Engineer: The site centres on a leucine in a helix of the target, an HPr domain-containing protein from Arthrobacter.

Target: MQPIVGHASGSGRRQDMVDEVVIGDPHGLHAALARRMADLVEGSGCDVRLHRSAEPQNAADAARLLDVLGLGLGAGETVLVTCSGPGAEGVLAGVVALLVATPPVT

Starting minibinder: SELEEDEELLRGLIRRIPKLSPKKLRLVFRLIREGASEEEIEIAVEEIDVPPEDKRILLAELKERKARRRRRQ

The two are predicted to dock like this:
């Protein structure tokens, strides 16, 4: 099964990878979650941004902890995540998995 | 309460540091309340757009604030 969309860029990245994520944590995108995301992104070599769909000009750099917290994203809110850079598909998938996760209940 | 303590410290710091964003400082207090390490506080302060000498003042005060929280535990 080969993708019919998105020619692979031969010399690096050209098009941003984008996904839409519903925040799964009942406490929203809180400080501990934002720290984990910043750590993931900081080591990735990618530029990862978060914004609400209605506010594309209010994008937070996912590596900047205070900018992410400042978005004030609550539980069940939808955020757009863009990722560009080497291995962007994998990095985006990791960020999405982190944001969609519901913490275990015991 | 921790929130009242943090607002009192915020008011003092804003008077001392003219370009300090109250919104960003409140986020750092939230980090401290959520158990942030000194290393994480240092990272957060680097995101605050103030001169380096003011960052030193902020770090000293925020580390002291973290130490007070630890004594309550």
């Amino acid at each position: 099964m080969q993708p019919i969309v998105g020619h692979a860029s031969g010399s690096g990245r050209r098009q941003d990878m984008v996904d839409e994520v519903v925040i799964g944590d009942p406490h929203g995108l809180h400080a501990a979650l934002a720290r984990r995301m910043a750590d993931l992104v900081e080591g990735s070599g990618c530029d990862v941004r978060l914004h609400r769909s209605a506010e594309p000009q209010n994008a937070a750099d996912a590596a900047r902890l205070l900018d992410v917290l400042g978005l004030g994203l609550g539980a069940g809110e939808t955020v757009l995540v863009t990722c560009s850079g080497p291995g962007a598909e994998g990095v985006l998938a990791g960020v999405v998995a982190l944001l969609v996760a519901t913490p275990p209940v015991t | 309460s921790e929130l009242e303590e943090d607002e009192e410290l915020l008011r003092g710091l804003i008077r001392r540091i003219p370009k300090l964003s109250p919104k960003k400082l409140r986020l750092v207090f939230r980090l401290i309340r959520e158990g942030a390490s000194e290393e994480e506080i240092e990272i957060a302060v680097e995101e605050i757009d103030v001169p380096p000498e003011d960052k030193r003042i902020l770090l000293a005060e925020l580390k002291e604030r973290k130490a007070r929280r630890r004594r309550r535990q």

How do they meet?

Analyst: Every structure and binding verdict here is predicted from a modelled interface, not measured. That leucine, target L66, is surrounded by binder L27, V28, A44, E47 and I48. Binder E47 also hydrogen-bonds to the backbone of target L65 and L66, while binder E40 forms a salt bridge with target R35. Each variant is compared with the parent, the best design so far.

Engineer: Up, down or flat: predicted binding after A44W?

Analyst: Down. In the binder's third helix, A44 rests against target L66. Tryptophan yields no reliable pose, probably because it is too bulky there. Alanine stays.

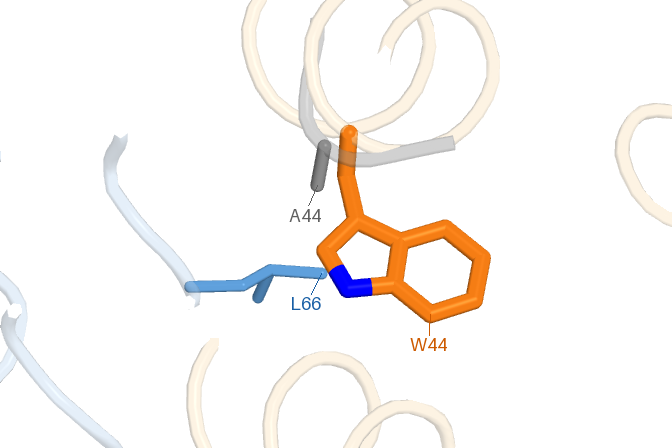
A44W laid onto the parent's pose near target L66, with the old side chain gray, the new orange and the target blue. The close-ups each come from a single predicted structure, whose polar contacts are dashed; the text follows the consensus of the predictions, so the two can differ.

Engineer: Tell me whether E40D leaves predicted binding better or worse.

Analyst: Better, so it is kept. This third-helix position retains its salt bridge with target R35 but stops lying against it, and binder I43 takes up that contact. The shorter acid may let the arginine settle differently.

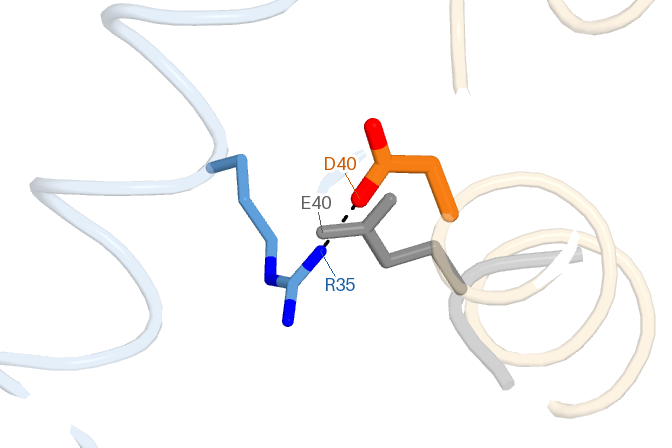
E40D beside target R35.

Engineer: Does L31M weaken predicted binding?

Analyst: No, it strengthens it, and joins the parent. In the binder's second helix, L31 touches target A31, L65 and L69; methionine keeps A31 and L69. Its flexibility may suit this nonpolar patch, though the contacts alone don't explain the gain.

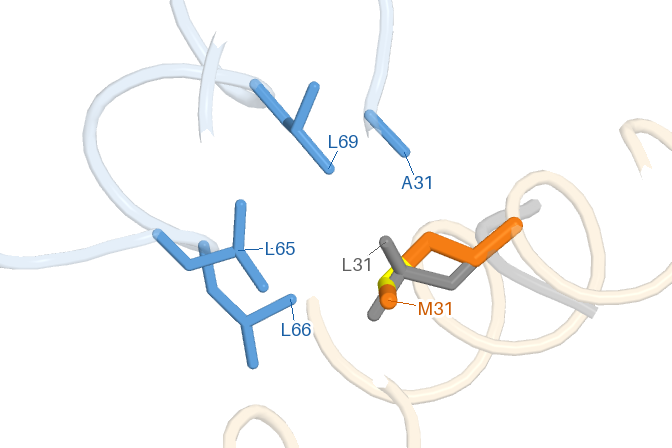
L31M among target A31, L65, L66 and L69.

Engineer: Describe how the E47R variant binds compared with the parent.

Analyst: Far more weakly, by prediction, so E47 stays. From the binder's third helix, this glutamate lies along target R64, L65 and L66, hydrogen-bonding to the backbone. Arginine gives no dependable pose, plausibly because its side chain cannot accept those bonds and brings positive charge toward target R64.

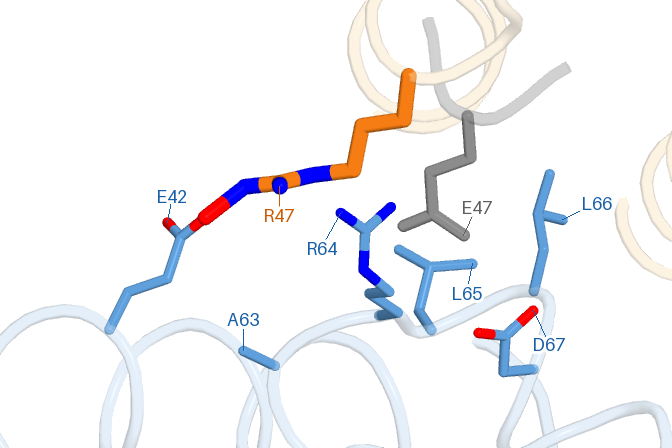
E47R near target R64, L65, L66 and D67.

Engineer: Is modelled binding up, down or flat after R69F?

Analyst: Up, and it carries forward. Neither side chain at this fourth-helix position holds a contact with the target. Binder E34 gains a hydrogen bond to the target A31 backbone, but any link to the mutation is unclear.

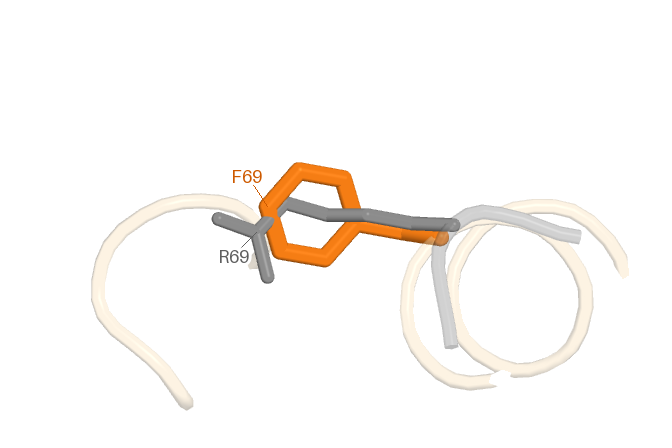
R69F, with no target residue close enough to draw.

Engineer: Is R30Q expected to bind better or worse than the parent?

Analyst: Neither; it looks about equal, and the parent stands. In the binder's second helix, R30 only grazes target L29, H30 and L69. Glutamine gives up those contacts, suggesting they contribute little.

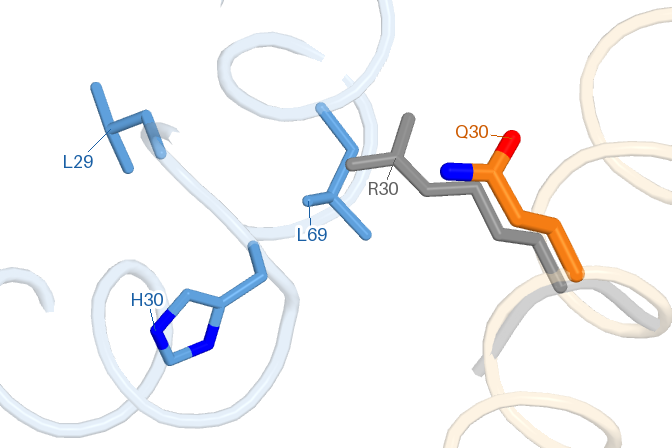
R30Q near target L29, H30 and L69.

Engineer: Does L27M make a weaker binder?

Analyst: Yes, far weaker in the prediction, so leucine stays. Both side chains reach target L66, L69 and G70 from the second helix, leaving the drop unexplained by contacts. Branched leucine may simply fit more snugly.

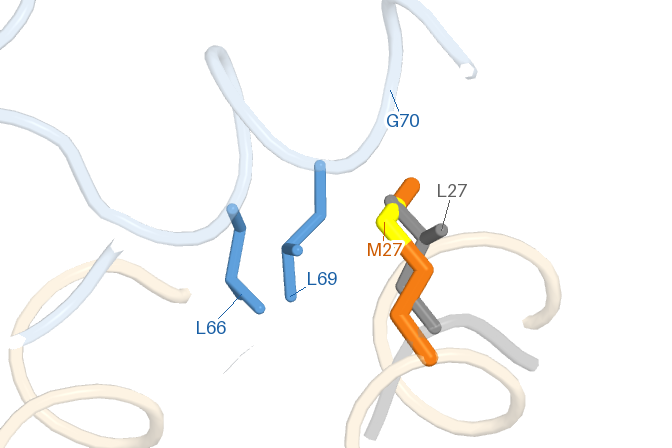
L27M against target L66, L69 and G70.

Engineer: How does R30Q/E38D/L59V bind relative to the parent?

Analyst: More tightly, as modelled, and all three are kept. Binder Q30 just brushes target L69, while binder positions 38 and 59, in the third and fourth helices, make no lasting target contact before or after. Binder E34 now leans on target A31. R30Q alone is neutral, and no single mutation can take the credit.

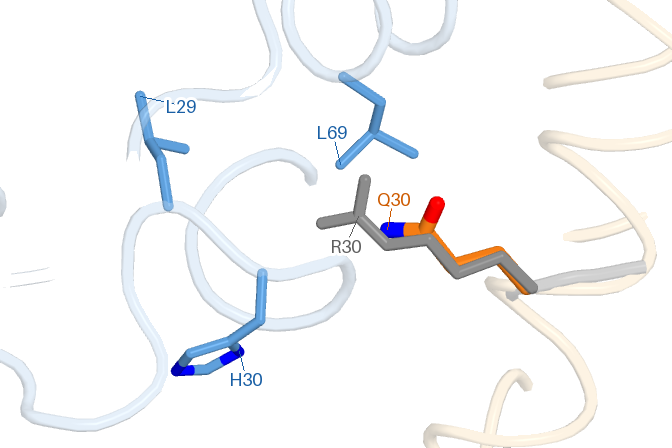
R30Q in the combined variant, near target L29, H30 and L69.

Engineer: After E47F, is predicted binding up, down or flat?

Analyst: Sharply down, so the parent stands. Binder E47 hydrogen-bonds to the backbone of target L65 and L66, whereas phenylalanine leaves the pose uncertain. A nonpolar ring apparently cannot replace those bonds, even beside leucines.

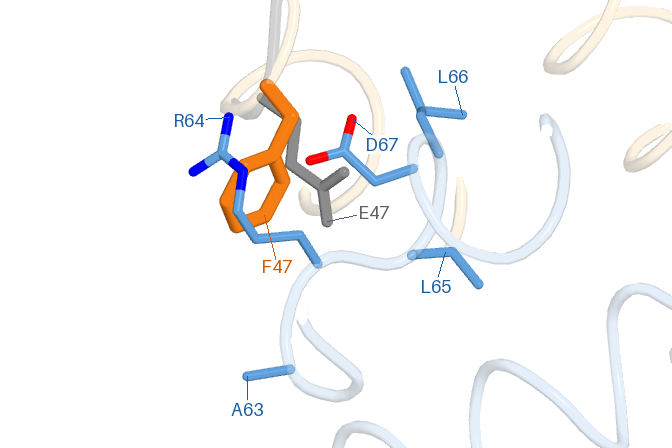
E47F laid onto the parent's pose near target R64, L65, L66 and D67.

Engineer: Tell me whether K23Q/E34K/I43M binds better or worse.

Analyst: Far worse, by prediction, and it is dropped. Binder position 23, in the second helix, stays clear of the target. Binder E34 touches target H30 and A31 and bonds to the A31 backbone; lysine loses all of that. Binder M43 keeps target R35 and adds L65, but binder V28, M31 and E39 lose their packing against target L66, L65 and R35, respectively. E34K is a plausible culprit, though it isn't isolated.

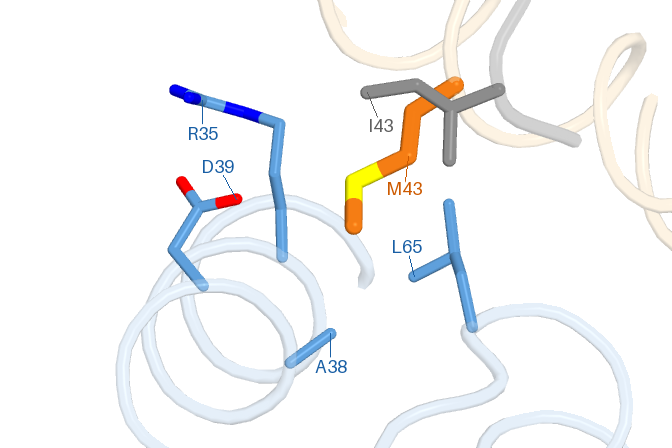
I43M near target R35, A38, D39 and L65.

Engineer: Does L27K/E47D/V59S weaken computed binding?

Analyst: Yes, greatly; no trustworthy pose emerges and the parent stands. L27K puts charge where leucine meets target L66, L69 and G70, and E47D may fall short of the target backbone. Binder V59 has no stable target contact to lose. Their effects can't be separated.

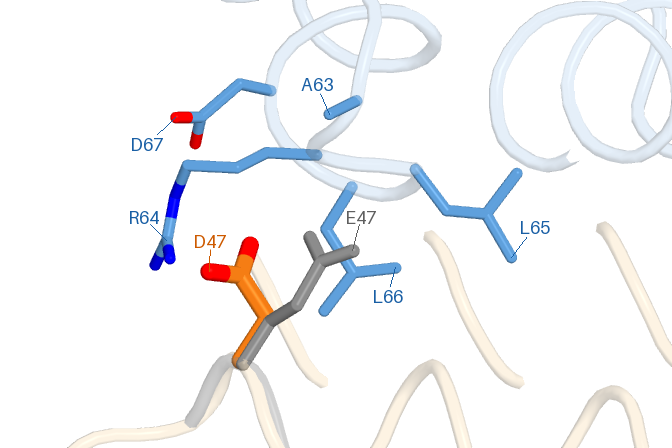
E47D laid onto the parent's pose near target R64, L65, L66 and D67.

Engineer: Describe the I43D variant's binding against the parent's.

Analyst: It is predicted to be tighter, making this the new parent. In the third helix, nonpolar contact with target R35 becomes a salt bridge, so binder D40 and D43 both pair with that arginine, while binder E39 lets go. Binder E47 gains a hydrogen bond to the target D67 backbone. Better-placed charge probably helps.

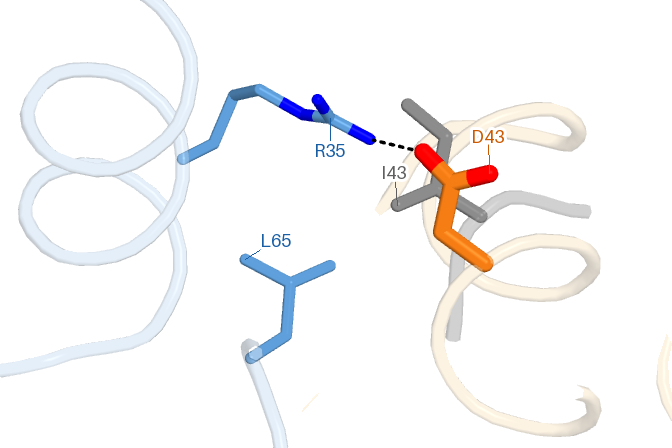
I43D beside target R35 and L65.

Engineer: Up, down or flat: expected binding after L9E/M31L/E47N?

Analyst: Far down, with no credible pose, so none is kept. Binder L9, in the first helix, lies outside the interface. M31L reverses a favorable mutation at a position now touching target A31, L65 and L69, and E47N shortens and neutralizes the backbone-binding acid. Any of them could contribute.

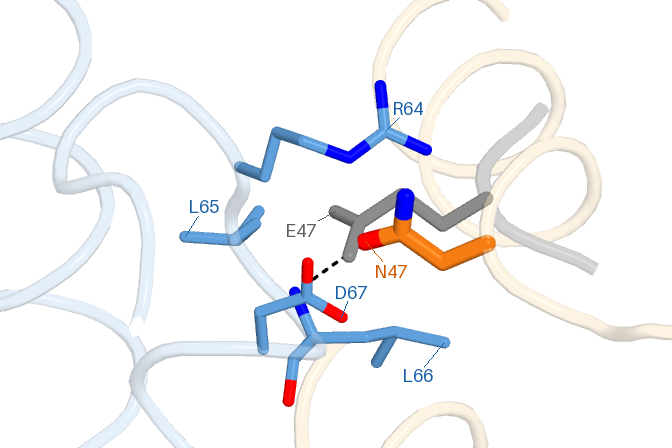
E47N near target R64, L65, L66 and D67.

Engineer: Does Q30K/E34L/E47Q leave predicted binding better or worse?

Analyst: Much worse; the pose is unresolved and the parent stands. Binder Q30 only skims target L69, but binder E34 and E47 both hydrogen-bond to the target backbone. Replacing those acids is the likelier cause, though their shares are unknown.

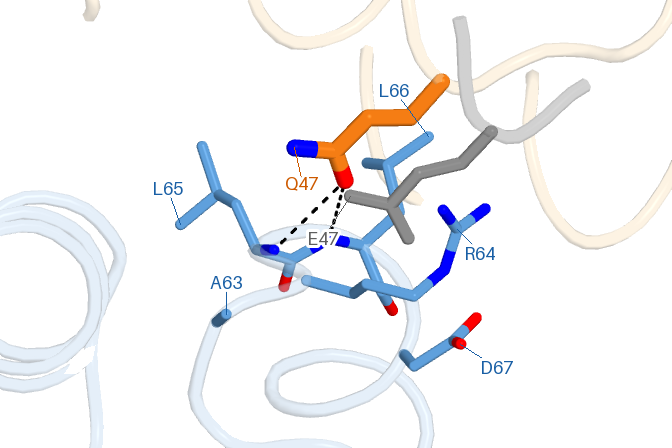
E47Q near target R64, L65, L66 and D67.

Engineer: Is the binder weaker with D40E?

Analyst: Yes, far weaker as modelled, so aspartate stays. Glutamate lies against target R35 without the salt bridge, and binder E39 pairs with it instead. Binder E34 loses its packing against target H30 and A31, and binder E47 its bond to target D67. The extra length may shift the wider interface.

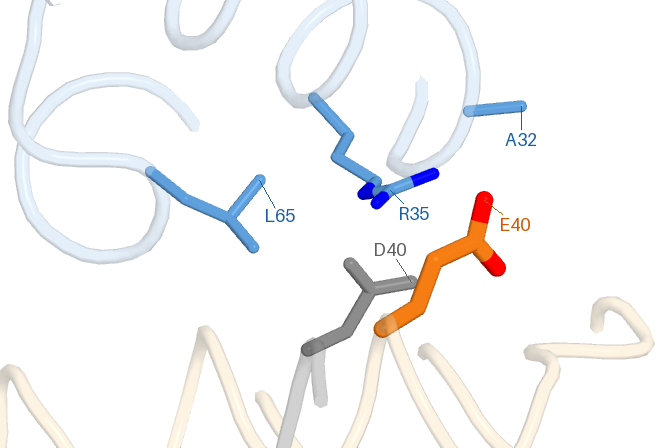
D40E near target A32, R35 and L65.

Engineer: How does the L27F variant bind compared with the parent?

Analyst: Much more weakly, by prediction, and it is dropped. Phenylalanine keeps target L69 and G70 but loses L66. Contacts rearrange elsewhere: binder K24 gains a salt bridge with target D67, for example, while binder E47 loses its bond there and binder E34 leaves target H30. As with methionine, shape seems to matter beyond hydrophobicity.

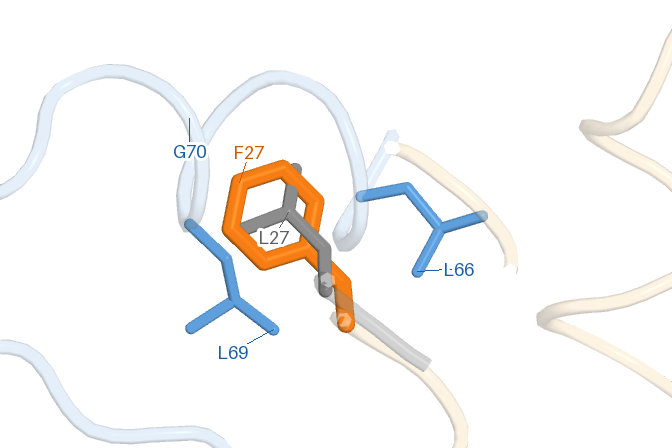
L27F near target L66, L69 and G70.

Engineer: Which design comes out best?

Analyst: The one carrying R30Q/L31M/E38D/E40D/I43D/L59V/R69F. It is predicted to bind far better than the start, with a confidently modelled interface.

Final design: SELEEDEELLRGLIRRIPKLSPKKLRLVFQMIREGASDEDIEDAVEEIDVPPEDKRILVAELKERKARFRRRQ

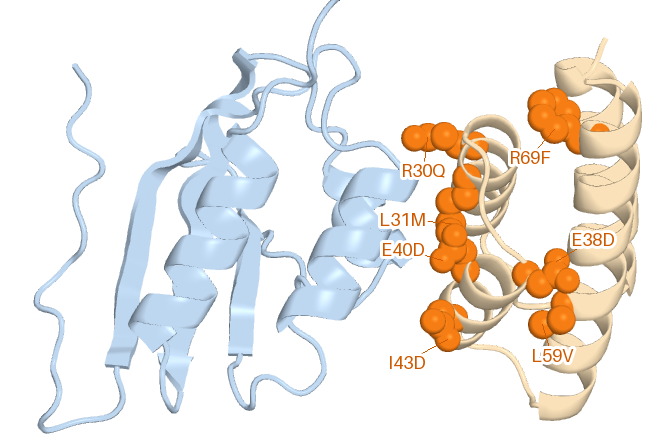
The final complex, target pale blue and binder pale orange, with side chains that differ from the start as orange spheres.

Engineer: What does this target want from a binder?

Analyst: The predictions favor a close nonpolar fit around target L65, L66 and L69: leucine at binder position 27, methionine at 31 and a small alanine at 44, supported by V28 and I48. They favor binder E47 for the backbone of target L65 through D67, binder E34 for that of target A31, and short acids at binder 40 and 43 for target R35. They disfavor tryptophan at 44, methionine or phenylalanine at 27, and lengthening the acid at 40. Every variant replacing binder E47 is predicted to bind far worse, though only arginine and phenylalanine are tried there alone.